The site on this Arthrobacter PASTA domain-containing protein posed a mixed chemical problem. A binder had to cover exposed aliphatic side chains, satisfy backbone groups along a strand and accommodate an acidic helix, all with one surface.

The target sequence: MAAAAPTAAAIIPATAVIPANVVGMNAEALDDELSLLGFKKVIYNSDTGKTVLLLSNWTVTGIDNAGAEQAVDKAVVVHVTK

The starting nanobody (VHH): QVQLQESGGGLEQPGGSLRLSCATSGVTSPILSQGWYRQAPGKQRELVATFILDEPPEYADFVEGRFTISRDNAKNTVYLQMNGLRPEDTAVYYCHALIAYGNEHSAMKYWGQGTQVTVSS

The predicted pose of the binder on its target:
Amino acid sequence: MAAAAPTAAAIIPATAVIPANVVGMNAEALDDELSLLGFKKVIYNSDTGKTVLLLSNWTVTGIDNAGAEQAVDKAVVVHVTK
Amino acid sequence: QVQLQESGGGLEQPGGSLRLSCATSGVTSPILSQGWYRQAPGKQRELVATFILDEPPEYADFVEGRFTISRDNAKNTVYLQMNGLRPEDTAVYYCHALIAYGNEHSAMKYWGQGTQVTVSS
Repeated sequence: MAAAAPTAAAIIPATAVIPANVVGMNAEALDDELSLLGFKKVIYNSDTGKTVLLLSNWTVTGIDNAGAEQAVDKAVVVHVTK
Repeated sequence: QVQLQESGGGLEQPGGSLRLSCATSGVTSPILSQGWYRQAPGKQRELVATFILDEPPEYADFVEGRFTISRDNAKNTVYLQMNGLRPEDTAVYYCHALIAYGNEHSAMKYWGQGTQVTVSS
């Protein structure tokens, strides 16, 4: 695909692909992976209603927009259980 | 917006000491946990020490009493006093915070950019 060179200075946020196949991971391990990918904001939603105090105690039950390319400055939503 | 800024890293000799600081700004919700992780080249990021709410801090076993986490709530700053440094303590040290978000059972994780600690003879 041919792309024209940019004619103006534009700042395009970096993007990364939200990991798929994350169900069952330790939430801390997933947080590390998301950080390495460059994601800057991660929200952890508790499936049990208990407060998420320490990620290493939680297991991932899902991640929103799995497999989608997303700007790294947009929040990633991870669902977790104990 | 919440920002975490680490400082205090550097080069030290074995047995030496460093004090890391993490200044936190923009916090408008309760801090659920905050503390320090580290990541050495080729290794997974690992917990070093953390506060969880108002409870006594937790330390990783490898700390072996050499590091002390503290905080100054008036300055929104968390410290890691590192004594008895060893070459295996060489890593990037990250501060982190888990802050309540939106509803009572959601939290947002924040990381600092990291500060390098290098211990070599």

All structures and binding outcomes here were computed, and none came from an assay. Numbering runs sequentially along each chain, not by an antibody scheme. Each step was made on the best design so far, called the template.

## Step 1: L53V

The predicted verdict on L53V was neutral, so the template stayed. The binder's Leu53, in CDR2, had rested against the target's own Leu53, which the shorter valine only grazed. That contact seemed to contribute little.

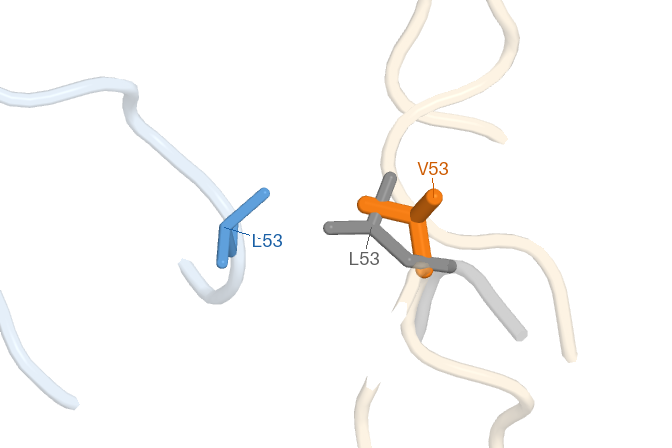
L53V beside target Leu53, with the old side chain in gray, the new one in orange and the target in blue. Each close-up shows one of several predicted models, with close polar atoms joined by dashes; the text follows the consensus of the predictions, so the two can differ.

## Step 2: M108W/K109N

Applied to CDR3, M108W/K109N was predicted to be highly detrimental. Met108 had packed against target Lys41 and Ile43, while Lys109 formed a salt bridge with target Asp31, paired backbones with Val42 and leaned on Tyr44. The variant could not be placed reliably. Lost charge or added bulk could each have been responsible.

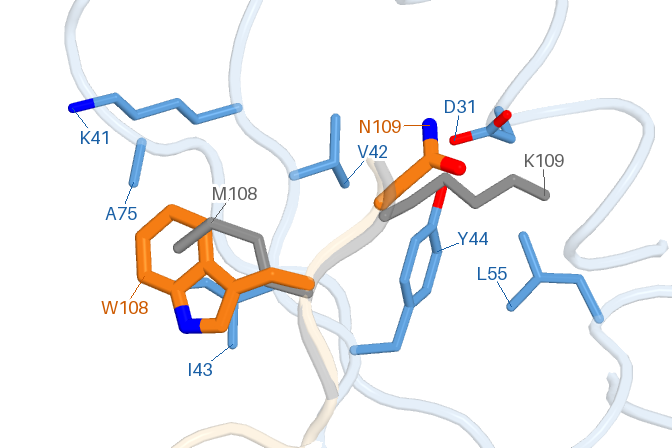
M108W/K109N laid onto the earlier pose, near target Asp31, Lys41, Val42, Ile43 and Tyr44.

## Step 3: S33G

For S33G, the computed change in binding was a large decrease. Ser33, in CDR1, had hydrogen-bonded to the backbone of target Leu53. No dependable pose emerged, but glycine has no hydroxyl to offer and may also have loosened the loop.

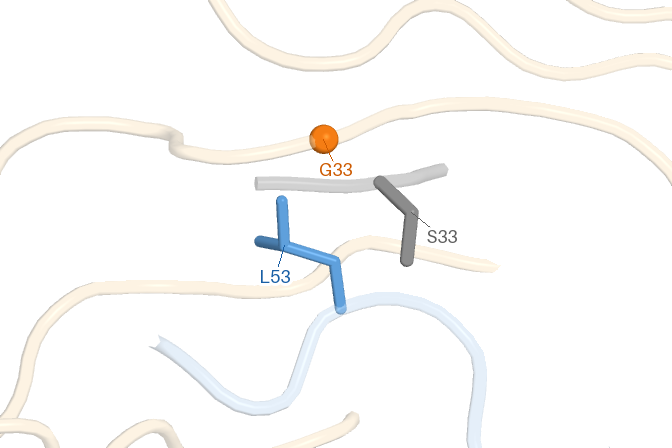
S33G beside target Leu53.

## Step 4: S33D/L98D/S106D

Introducing S33D/L98D/S106D sharply lowered predicted binding and left the pose uncertain. Besides altering Ser33, it replaced Leu98, which had packed against target Val52 and Leu53, and Ser106, which had hydrogen-bonded to target Asn45. Burying a carboxylate against aliphatic side chains is usually costly, though no single aspartate could be blamed.

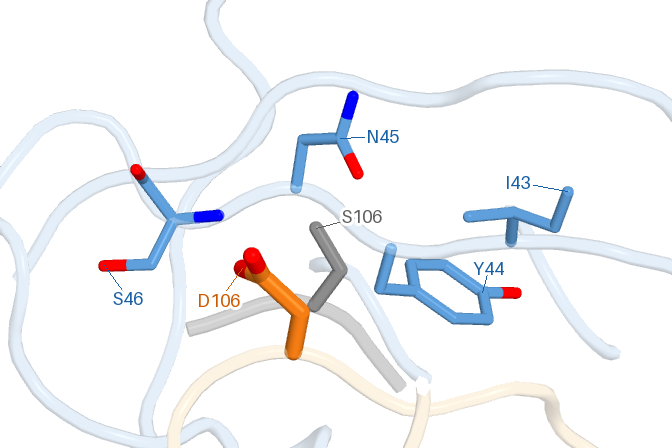
S106D laid onto the earlier pose, beside target Ile43, Tyr44, Asn45 and Ser46.

## Step 5: S33A/E104P

With S33A/E104P, the modelled binder appeared to bind less tightly, and its placement was unclear. Alanine removed the Ser33 hydroxyl. Glu104 had used its backbone to hydrogen-bond to target Thr51, an arrangement that proline, rigid and lacking an amide hydrogen, might disturb. Either replacement could have mattered.

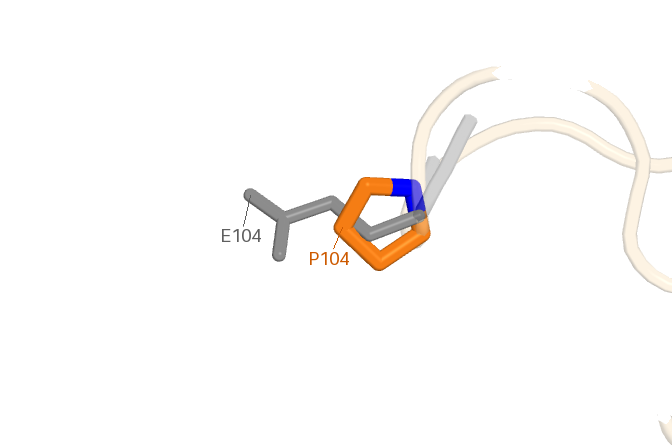
E104P, with no target residue near enough to be drawn.

## Step 6: L32I/Y101F

L32I/Y101F undermined the predicted interaction. The binder's Leu32 had lain against target Thr51 and Leu53, and its Tyr101 against target Ile43. Both replacements were conservative, moving a branch point and removing a hydroxyl. With no trustworthy pose for the variant, the contacts did not explain the loss.

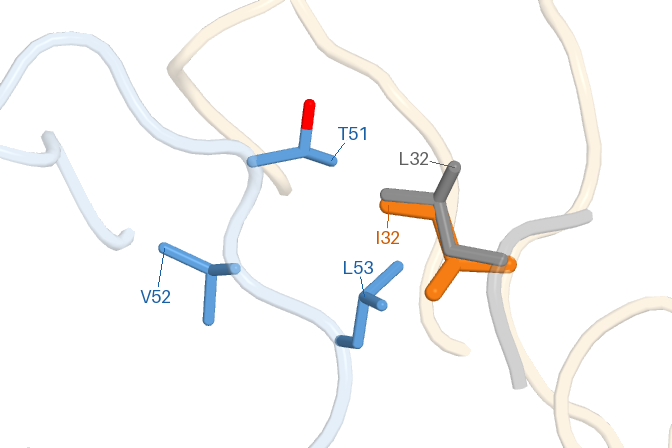
L32I beside target Thr51, Val52 and Leu53.

## Step 7: S33G/L53S

The computed verdict on S33G/L53S was a large loss, with no settled binding geometry. Both original residues had engaged target Leu53, one by a hydrogen bond and one by packing. Since S33G alone had been very damaging, this said little about serine at binder position 53.

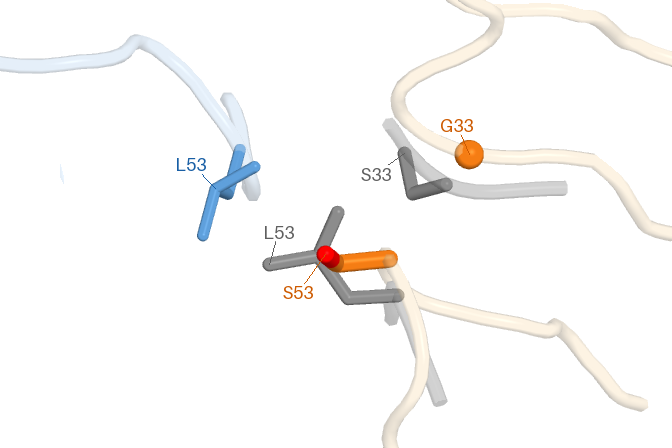
S33G/L53S around target Leu53.

## Step 8: L53I/K109R

L53I/K109R was predicted to be highly beneficial, and the variant became the template. Ile53 made only glancing contact with target Leu53. Arg109 kept lysine's salt bridge to target Asp31, backbone pairing with Val42 and packing on Tyr44, and it added a hydrogen bond to Ser35 and packing against Asp31 and Val42.

Arginine's broad guanidinium group can reach several polar partners at once. That offered a plausible explanation, although this step did not separate the two replacements.

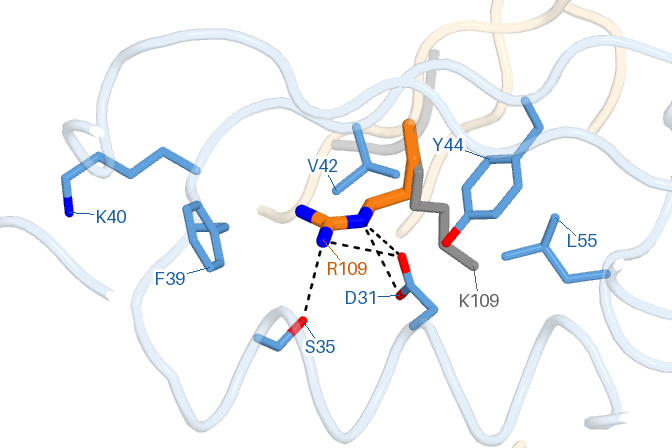
K109R among target Asp31, Ser35, Lys40, Val42 and Tyr44.

## Step 9: L98M

For L98M, the predicted change in binding was essentially none, and leucine stayed. In the template, Leu98 had touched target Val52, Leu53, Leu54 and Leu55. Methionine kept only Leu55, while the binder's framework Arg45 gained a salt bridge to target Asp32. The changes may have offset each other.

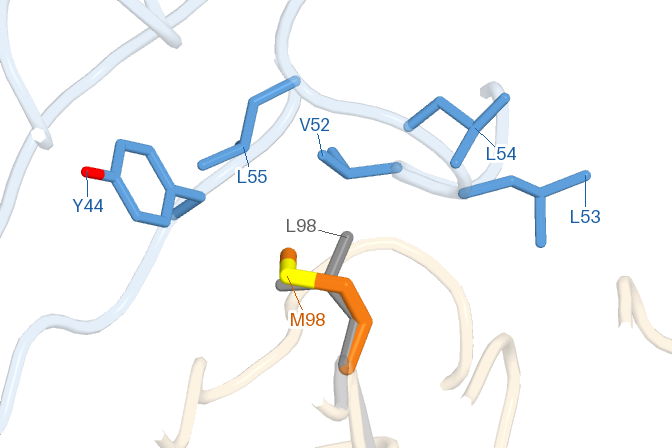
L98M beside target Tyr44 and Val52 through Leu55.

## Step 10: S106L

Introducing S106L raised predicted binding, and the replacement was carried forward. Leucine gave up serine's hydrogen bond to target Asn45 but still packed against that residue and also reached target Ile43. Covering more nonpolar surface probably outweighed a hydrogen bond for which water could compete.

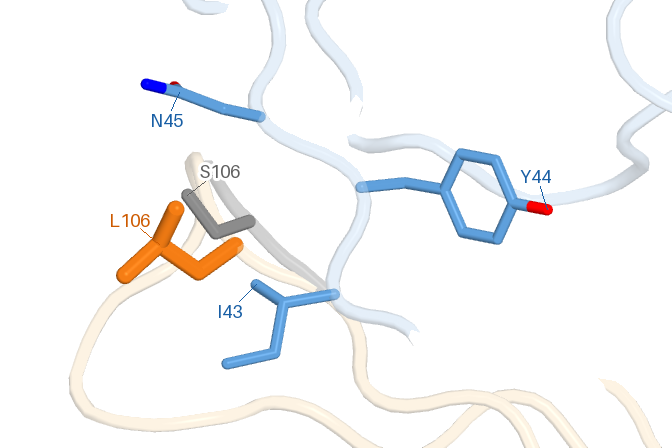
S106L beside target Ile43, Tyr44 and Asn45.

## Step 11: L98F/Y101S

With L98F/Y101S, the modelled binder appeared to bind far less tightly and had no reliable pose. Leu98 had fitted against target Val52, Leu53 and Leu55, and Tyr101 against target Ile43. A rigid ring may have crowded the first patch, or the small serine may have uncovered the second.

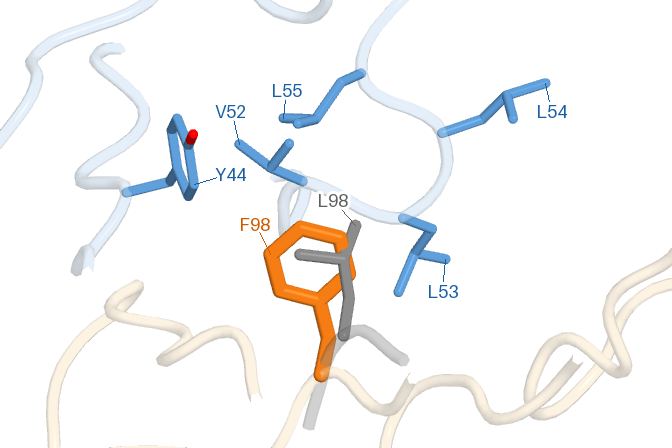
L98F beside target Tyr44 and Val52 through Leu55.

## Step 12: R109K

R109K severely undermined the predicted interaction. Lysine retained the salt bridge to target Asp31 and touched Leu55, but lost arginine's packing on Asp31, Val42 and Tyr44 and its backbone bond to Val42. The binder's Trp111 also lost a hydrogen bond to Asp31.

This reversal isolated position 109. Positive charge alone was evidently not enough, which suggested that arginine's shape and hydrogen-bonding reach mattered too.

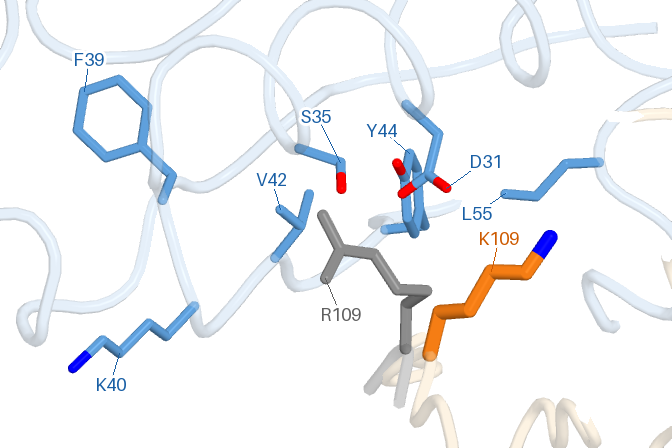
R109K among target Asp31, Ser35, Val42, Tyr44 and Leu55.

## Step 13: L98M/H105G/L106S

The predicted verdict on L98M/H105G/L106S was a gain, and all three entered the template. His105 had paired backbones with target Ser46, and had both packed on and hydrogen-bonded to Gly49. Gly105 paired with target Val52 instead. Ser106 gave up target Ile43, stayed against Asn45 and bonded to the Ser46 backbone, while Met98 kept only target Leu55. Elsewhere, binder Ile52 gained packing on target Leu54, and binder Tyr37 and Met108 lost theirs on Glu28 and Lys41, respectively.

Glycine's backbone freedom may have let the loop settle differently, which could explain why undoing the earlier S106L gain was tolerated. H105G was never tried alone, however, so the credit belonged to the combination.

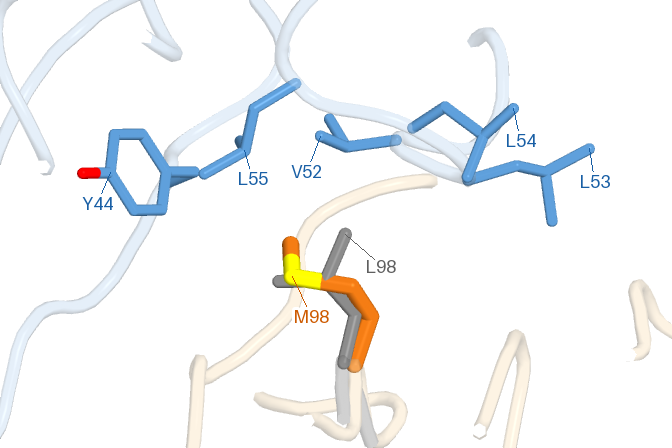
L98M near target Tyr44, Val52, Leu53, Leu54 and Leu55.

## Step 14: N103W/S106T

Applied to this template, N103W/S106T was predicted to be detrimental. Asn103 had only brushed target Asn45, and tryptophan found no lasting contact. Thr106 hydrogen-bonded to target Asn45 instead of the Ser46 backbone, and Gly105 switched its backbone partner from target Val52 to Ser46. Either replacement might have unsettled the loop's new arrangement.

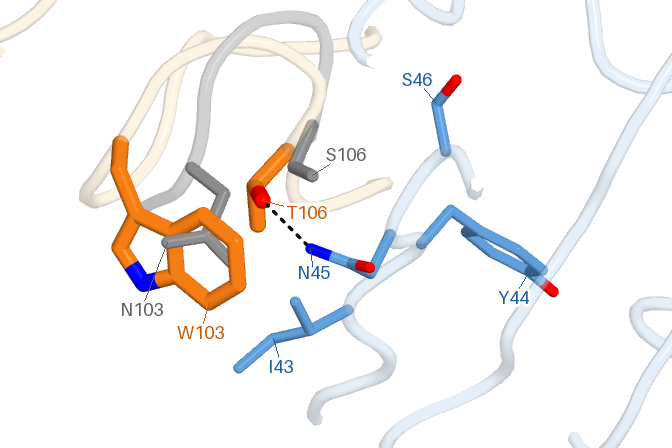
N103W/S106T near target Ile43, Tyr44, Asn45 and Ser46.

## Step 15: M108R

For M108R, the computed change in binding was a steep decrease. Methionine had packed on target Ile43, whereas arginine lay against target Lys41. Binder Leu32 gained contact with target Leu53, but binder Arg45 lost its salt bridge to Asp32 and its hydrogen bond to Ser35. Trading a hydrophobic contact for two neighbouring positive charges was the likely problem.

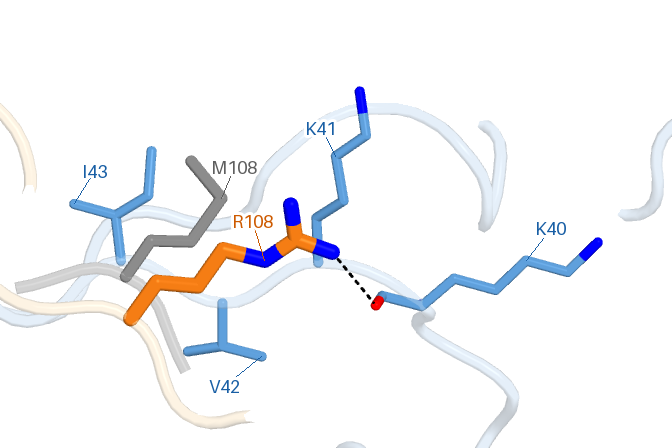
M108R beside target Lys40, Lys41, Val42 and Ile43.

## Step 16: Y101M/S106R

Introducing Y101M/S106R greatly lowered predicted binding. Met101 still touched target Ile43 and Arg106 still touched target Asn45, but serine's bond to the Ser46 backbone was gone. Gly105 again moved from target Val52 to Ser46, and binder Leu32 picked up target Leu53. The resemblance to step 14 suggested a disturbed loop, though losing the aromatic ring could also have contributed.

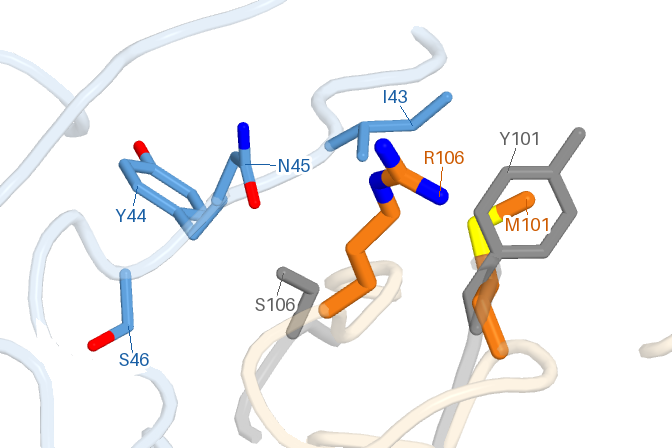
Y101M/S106R beside target Ile43, Tyr44, Asn45 and Ser46.

## Step 17: E58V

With E58V, the modelled binder appeared to bind about as tightly, and the template was kept. Glu58, in CDR2, had only skimmed target Leu54, and valine made no consistent contact. The position was probably too peripheral to matter much.

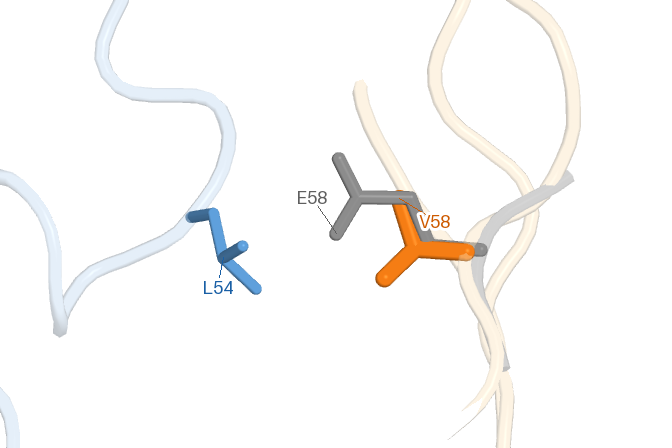
E58V near target Leu54.

## What the predictions favored

The best design was the template from step 13, which carried L53I/L98M/H105G/K109R and was predicted to bind far better than the starting nanobody, with a confidently modelled interface.

Its sequence: QVQLQESGGGLEQPGGSLRLSCATSGVTSPILSQGWYRQAPGKQRELVATFIIDEPPEYADFVEGRFTISRDNAKNTVYLQMNGLRPEDTAVYYCHAMIAYGNEGSAMRYWGQGTQVTVSS

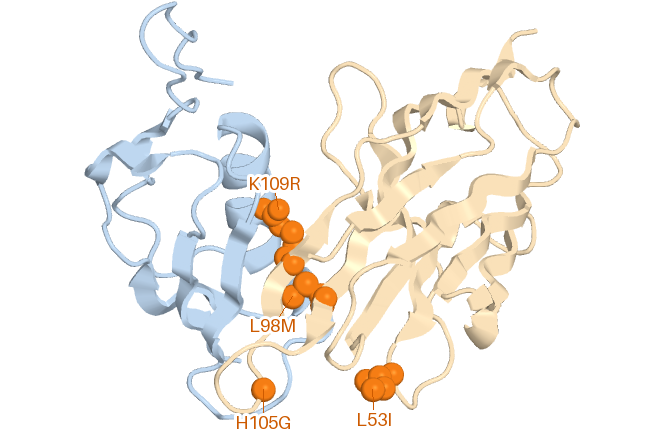
The final complex, with the target in pale blue, the binder in pale orange and the side chains that differ from the start as orange spheres.

The clearest predicted preference was for arginine at binder position 109, where it formed a salt bridge with target Asp31, packed on Val42 and Tyr44, and bonded to the Lys40 backbone. Framework Tyr37, Arg45 and Trp111 supplied further polar partners for the target helix at Glu28, Asp31, Asp32 and Ser35.

Along the target strand, the predictions favored backbone pairing through binder Ala107 and Arg109, with Met108 and Tyr101 covering target Ile43. Position 106 depended on context. Leucine helped in the His105 template, while serine served alongside Gly105 and Met98. The target's stretch from Thr51 to Leu55 was best met by nonpolar side chains at binder positions 32, 52 and 98, plus the small hydroxyl of Ser33. Binder positions 53 and 58 each tolerated valine.

The replacements to avoid, by these predictions, were glycine at 33, arginine at 108 and lysine in place of Arg109. Aspartate or phenylalanine at 98, replacements of Tyr101, and aspartate, threonine or arginine at 106 also fared poorly, but they were tried only in combinations, so those warnings were less certain.